The binder covers a mixed surface on a DUF5615 domain-containing protein from Alphaproteobacteria: a helix near the N-terminus bearing both acidic and basic side chains, the strand and loop that follow it, and part of a helix from later in the chain.

The target sequence is: MKFLVDAQLPPGLCDWLREKGHEAIHVRDLGEQVFTDIRIAQILEAEQSILLSKDEDFVTLRLPDRFAFLWLRCGNISNRGLAAWLELEWVSVERRLDAGARFITLR

The binder is a nanobody (VHH), which starts as: QVQLQESGGGLVQPGGSLRLSCAASGSTFSSYSLGWYRQPPGKQREWVATIIKSGSTFYADSVKGRFAISRDNAKNTVYLQMNDLKPEDTAVYYCNANLMVDDSWGQGTQVTVSS

Backbone model:
């Protein structure tokens, strides 16, 4: 699967996703100076990528089914804590995405 | 935690080749994901290629088929072989080493592709 990792998440999450067998790019690495949420939504649609973000604004922007969204509701968490938390949930998340889920919320 | 130094940049004609090297010191190299980034004149830095801990490689679309990333863990070195160079490849090239908790950048090496 192909993921786009939002600016609030660590760039190292891209390498974690690659170790899980996926493609990933971080928003800061797309070569554009400023990203609006509207521009990010356009990129997600064009690339058919899955958004990884903590930002609830994309709940509305993805409607009716513009792109798949994995919404991380983890609050203030260290990068080590984020990695451990995702590791625990990841088999379930992958199975749901493979089955065609387009919106997943993790707490 | 890891210190990175790029080398191998220079001036090359269109269609030419260069090999960039990035030497690492100070930390366990084999645990890092390693990447190359570039900053063209007047533009934002952009991702070029990544080699992850397991050895799998990933490329930006603009360089696929022309560039090859590799690593030598015994020498603590990552390489970027750049073939069929174009003027749009002109940039400062940066090496990056990444662990989830931390990342490190080199100082950059200039690549200029000009007639």
């Amino acid at each position: 699967m192909k993921f786009l990792v939002d600016a609030q998440l660590p760039p190292g999450l891209c390498d974690w996703l690659r170790e899980k067998g996926h493609e990933a790019i971080h928003v800061r690495d797309l070569g554009e100076q400023v990203f609006t949420d509207i521009r990010i939504a356009q990129i997600l649609e064009a690339e058919q990528s899955i958004l990884l973000s903590k930002d609830e604004d994309f709940v509305t922007l993805r409607l009716p089914d513009r792109f798949a969204f994995l919404w991380l509701r983890c609050g203030n968490i260290s990068n080590r804590g984020l990695a451990a938390w995702l590791e625990l949930e990841w088999v379930s998340v992958e199975r749901r995405l493979d089955a065609g889920a387009r919106f997943i919320t993790l707490r | 935690q890891v210190q990175l130094q790029e080398s191998g940049g220079g001036l090359v004609q269109p269609g030419g080749s260069l090999r960039l090297s990035c030497a690492a010191s100070g930390s366990t190299f084999s645990s890092y994901s390693l990447g190359w980034y570039r900053q063209p004149p007047g533009k934002q830095r952009e991702w070029v290629a990544t080699i992850i801990k397991s050895g799998s490689t990933f490329y930006a679309d603009s360089v696929k088929g022309r560039f090859a990333i590799s690593r030598d863990n015994a020498k603590n070195t990552v390489y970027l072989q750049m073939n069929d160079l174009k003027p749009e490849d002109t940039a400062v090239y940066y090496c990056n080493a990444n662990l989830m908790v931390d990342d490190s950048w080199g100082q950059g090496t200039q690549v200029t592709v000009s007639s």

Residues are numbered sequentially along each chain, not by an antibody scheme. At the outset, the binder's CDR2 lies against target R18 and E19, CDR1 touches target D15, and CDR3 reaches both helices, while the framework meets the loop around target D29. All structures and binding changes here are computed from predicted interfaces, not measured.

## Trial 1: S33D/D103S

S33D/D103S is predicted to reduce affinity sharply. In the starting design, S33 of CDR1 rests against target D15, and D103 of CDR3 forms a salt bridge with target R28. The variant cannot be placed reliably, but it plausibly suffers both from bringing two acids together and from losing the bridge. The starting sequence remains the working design.

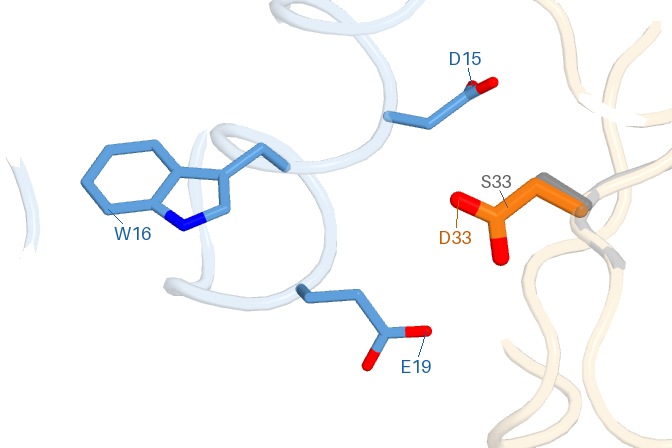
S33D laid onto the earlier pose near target D15, W16 and E19, with the old side chain gray, the new one orange and target residues blue. Dashes in these pictures mark polar contacts in a single prediction; the text counts only contacts that most of the models share.

## Trial 2: S54K/M100I

Predicted affinity falls after S54K/M100I, and the pair is dropped. Binder S54 makes a backbone hydrogen bond to target E19, while binder M100 nestles among target G12, L13, W16 and A83. No dependable pose emerges. Isoleucine, branched close to the backbone, may fit that patch less well than methionine, though the lysine could also be responsible.

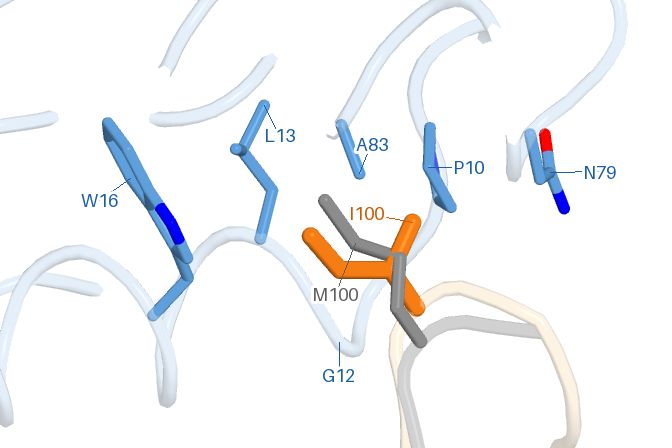
M100I among target P10, G12, L13, W16, N79 and A83.

## Trial 3: T50I

The bottom line on T50I is poorer predicted binding. T50, in CDR2, sits against target R18. The variant's placement is uncertain, so we can only infer that a bulkier side chain with no hydroxyl is a worse neighbour for the arginine. Threonine stays.

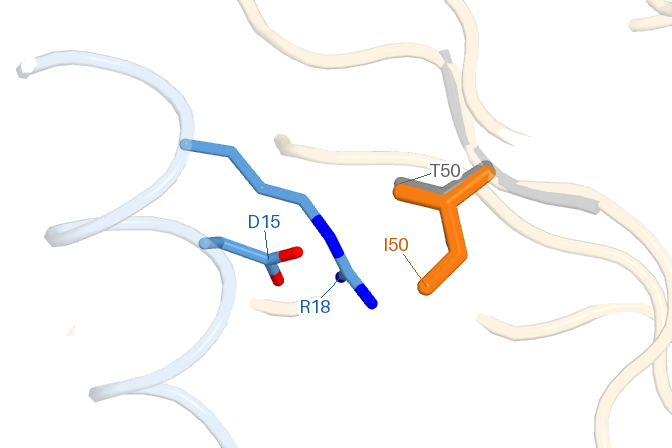
T50I overlaid on the earlier pose beside target D15 and R18.

## Trial 4: F58P

With F58P in place, modelled binding is weaker than for the working design, which is retained. The ring of binder F58 lies against target R18, and the variant gives no trustworthy pose. Proline offers less surface, lacks a backbone NH and constrains the chain, any of which could unsettle this end of CDR2.

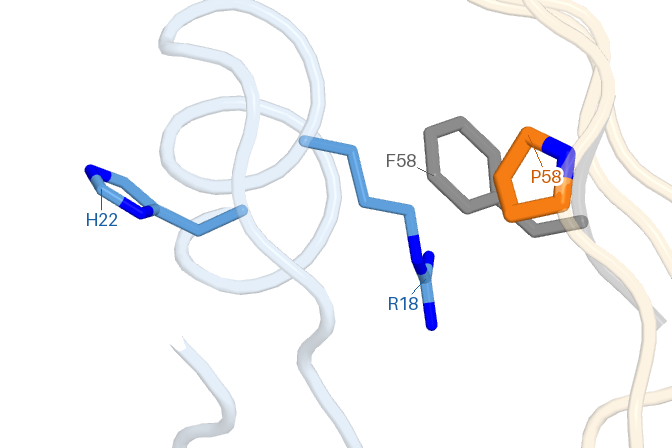
F58P next to target R18 and H22.

## Trial 5: S56G/F58Q

S56G/F58Q comes out as affinity-enhancing in the prediction. Binder position 58 keeps its contact with target R18, but as glutamine it also hydrogen-bonds to that arginine and to the backbone of target H22, and touches target E23. Binder position 56 has no consistent contact before or after. Elsewhere, framework W47 gains a main-chain hydrogen bond with target D29.

An amide seems well suited to this polar spot, but glycine could help by altering the loop's flexibility, so the credit belongs to the pair. Both changes enter the working design.

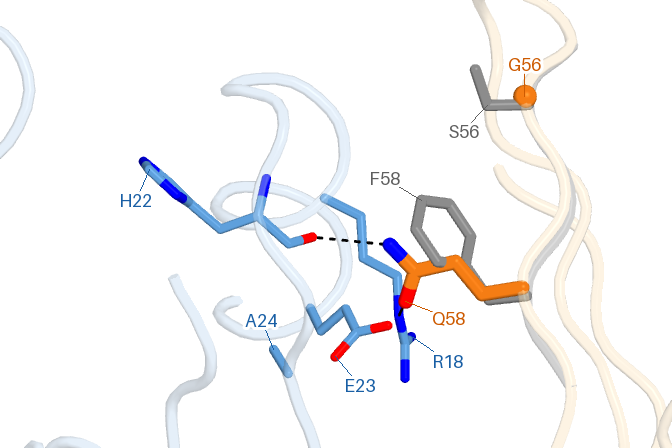
S56G/F58Q with target R18, H22, E23 and A24.

## Trial 6: S33D/M100R

Computed affinity drops steeply after S33D/M100R, and neither change is kept. Binder S33 adjoins target D15, and binder M100 lies over target G12, L13 and A83. There is no reliable new pose to inspect, but repulsion between acids and a charge pushed into a nonpolar patch are both likely costs.

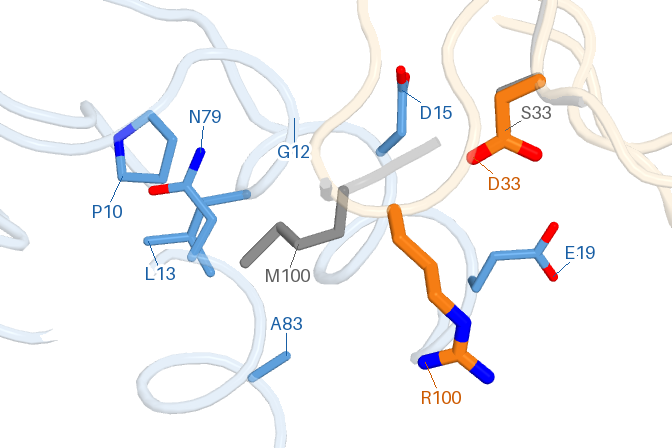
S33D/M100R laid onto the earlier pose, with target G12, L13, D15 and A83 among the residues drawn.

## Trial 7: T50G/V101R

For T50G/V101R, the prediction is much poorer binding. In the working design, binder T50 now hydrogen-bonds to target R18, and binder V101 leans on target R80. Glycine removes the hydroxyl, and the new arginine would sit near another positive charge. Either could explain the loss, although the variant's pose is unresolved. Both changes are discarded.

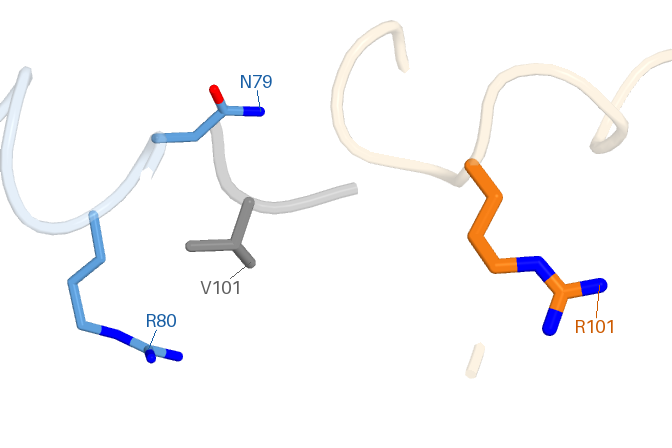
V101R superimposed on the earlier pose beside target N79 and R80.

## Trial 8: M100F

With M100F, predicted binding is about the same as for the working design. The ring keeps methionine's contacts with target G12, L13 and A83 and extends to target P10, W16, N79 and L82, while binder V101 also picks up target N79. The patch appears to have room for an aromatic ring, but the wider contact brings no clear advantage, and methionine stays.

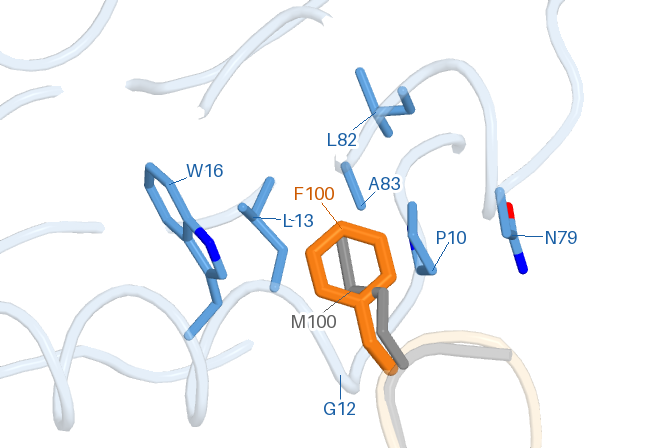
M100F surrounded by target P10, G12, L13, W16, N79, L82 and A83.

## Trial 9: T50K/I52N

T50K/I52N is modelled as strongly affinity-reducing and is set aside. Binder T50 hydrogen-bonds to target R18, and binder I52 lies along target R18 and E19. No convincing complex is found. Lysine might crowd and repel the arginine, while asparagine offers less nonpolar surface to the stems of those long target side chains.

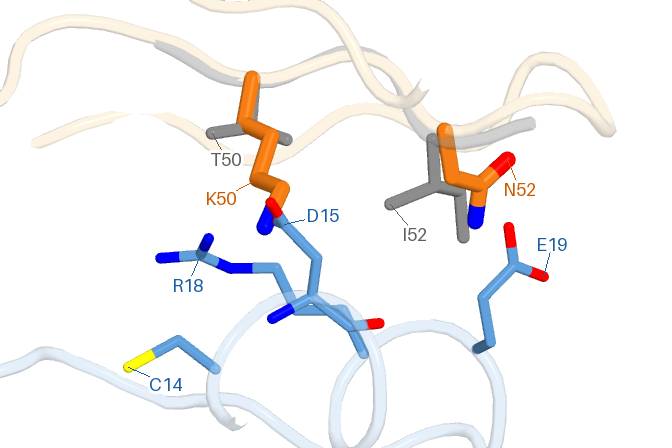
T50K/I52N placed on the earlier pose near target C14, D15, R18 and E19.

## Trial 10: N98R/M100F

Predicted affinity improves after N98R/M100F. Binder N98 only grazes target G12 and D15, whereas the arginine settles against target P11 and G12. Binder F100 covers methionine's patch, adds target P10 and N79, and forms a main-chain hydrogen bond with target G12.

Farther away, binder Q58 gains a hydrogen bond to the backbone of target A24, and binder K64 a salt bridge with target E23, though binder D61 comes near the like-charged target E47. Target R18 loses its hydrogen bond with binder T50 and its packing against binder W47 and Q58.

Since M100F alone makes little difference, the arginine probably drives the gain, at least alongside phenylalanine. Both changes are carried forward.

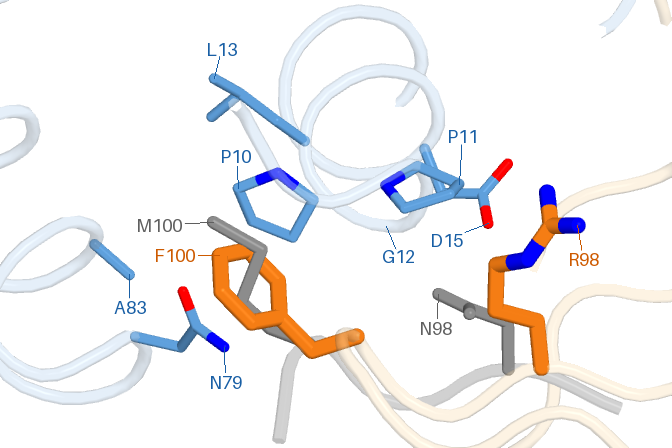
N98R/M100F with target P10, P11, G12, L13, D15, N79 and A83.

## Trial 11: Q58T/F100D

The verdict on Q58T/F100D is far poorer predicted binding, so the working design stands. Binder Q58 hydrogen-bonds to target R18 and the backbone of target A24, which threonine may be too short to reach. Aspartate would meanwhile put a charge where the ring meets target P10, L13 and A83. Lacking a credible pose, both explanations are conjecture.

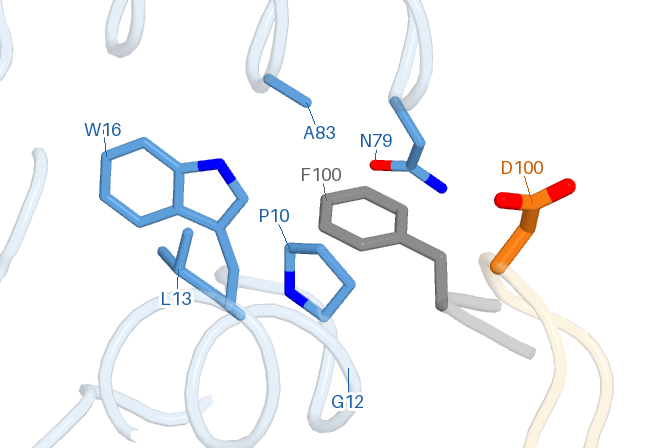
F100D overlaid on the earlier pose among target P10, G12, L13, W16, N79 and A83.

## Trial 12: I52L/F100Y

With I52L/F100Y in place, computed binding roughly matches that of the working design. Leucine keeps the contacts with target R18 and E19 and adds target D15. Tyrosine gives up phenylalanine's contacts and rests on target R80 instead. Target R18 regains its lost contacts with binder W47, T50 and Q58, while the hydrogen bond to target A24 and the salt bridge to target E23 disappear. These shifts may offset one another, and the pair is not adopted.

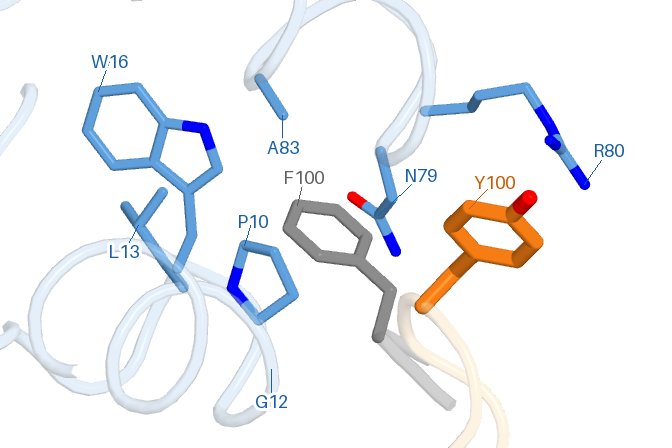
F100Y with target P10, G12, L13, W16, N79, R80 and A83.

## Trial 13: S33I/F100I

S33I/F100I is expected to reduce affinity greatly and is rejected. The variant has no well-defined placement. At binder position 33, isoleucine would press a larger, greasy group against target D15. At binder position 100 it stays hydrophobic but may lack the reach to span target L13 and A83. As in trial 2, its effect there cannot be separated from the accompanying change.

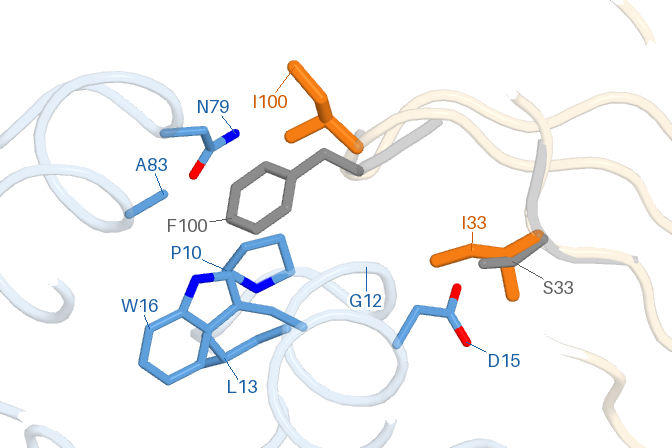
S33I/F100I laid onto the earlier pose near target P10, G12, L13, D15, W16, N79 and A83.

## Trial 14: L99T

Modelled affinity rises after L99T, which joins the working design. Binder L99 makes no persistent contact, and threonine merely brushes target G12. Elsewhere, binder W47 and Q58 close against target R18, and binder T50 recovers its hydrogen bond to it. In exchange, binder W47 loses its packing against target D29, and the hydrogen bond to target A24 and salt bridge to target E23 go too. Direct contact does not explain the gain, which may come from how CDR3 is held.

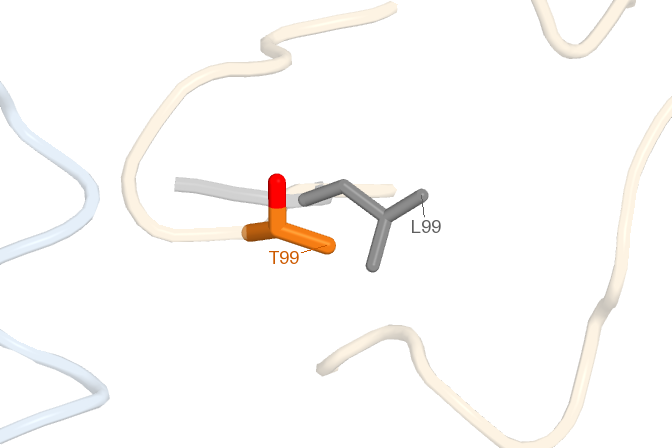
L99T, with no target residue near enough to be drawn.

## Trial 15: I52T/Q58F

The upshot of I52T/Q58F is that predicted binding is essentially unaffected. Threonine preserves the contacts with target R18 and E19 and adds a hydrogen bond to the glutamate. Phenylalanine lies against target R18, G21 and E23 but forfeits glutamine's hydrogen bonds to target R18 and the backbone of target H22. A gain at one site may balance a loss at the other, and neither change is taken up.

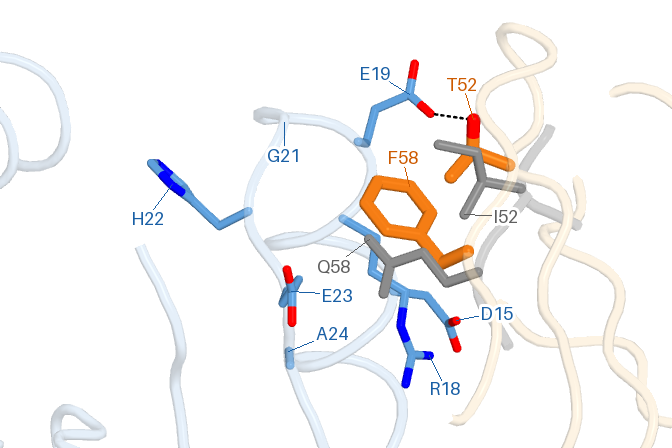
I52T/Q58F with target D15, R18, E19, G21, H22, E23 and A24.

## Trial 16: R98E

With R98E in place, predicted binding is far weaker than for the working design. By this stage, binder R98 forms a salt bridge with target D15 as well as touching target P11 and G12. Glutamate still contacts target G12 and hydrogen-bonds to its backbone, but sets a negative charge beside target D15. Other contacts shift too, with binder Q58 trading the backbone of target H22 for that of target A24, yet the charge reversal is the likeliest cause. Arginine stays.

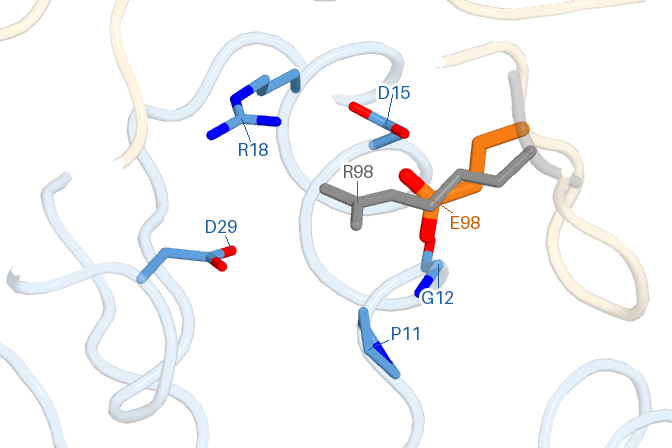
R98E near target P11, G12, D15, R18 and D29.

## The final design and what the target wants

The best design is that of trial 14. It carries S56G/F58Q/N98R/L99T/M100F and is predicted to bind far better than the start, with a confidently modelled interface.

Its sequence is: QVQLQESGGGLVQPGGSLRLSCAASGSTFSSYSLGWYRQPPGKQREWVATIIKSGGTQYADSVKGRFAISRDNAKNTVYLQMNDLKPEDTAVYYCNARTFVDDSWGQGTQVTVSS

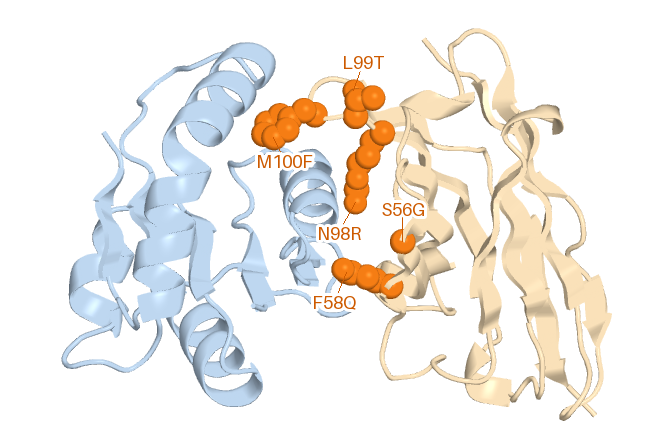
The whole final complex, with the target pale blue, the binder pale orange and the side chains that differ from the start as orange spheres.

Near target D15, the predictions favor a positive charge, supplied by binder R98, and keeping the small serine at binder position 33. An acid at position 98 is strongly disfavored, and aspartate or isoleucine at position 33 is suspect, though tested only in pairs.

Around target R18 and E19, they favor a compact, hydroxyl-bearing threonine at binder position 50 and a hydrogen-bonding glutamine at 58, alongside glycine at 56. Phenylalanine at 58 does about as well when paired with threonine at 52. Isoleucine at 50 and proline at 58 are best avoided.

For the nonpolar patch around target L13 and A83, they favor methionine or phenylalanine at binder position 100; every pair placing a charge or isoleucine there fares worse. Threonine is preferred to leucine at binder position 99, despite scarcely meeting the target. Framework Y37, Q44, R45 and W47, never varied here, complete the predicted interface along the loop from target D29 to Q33.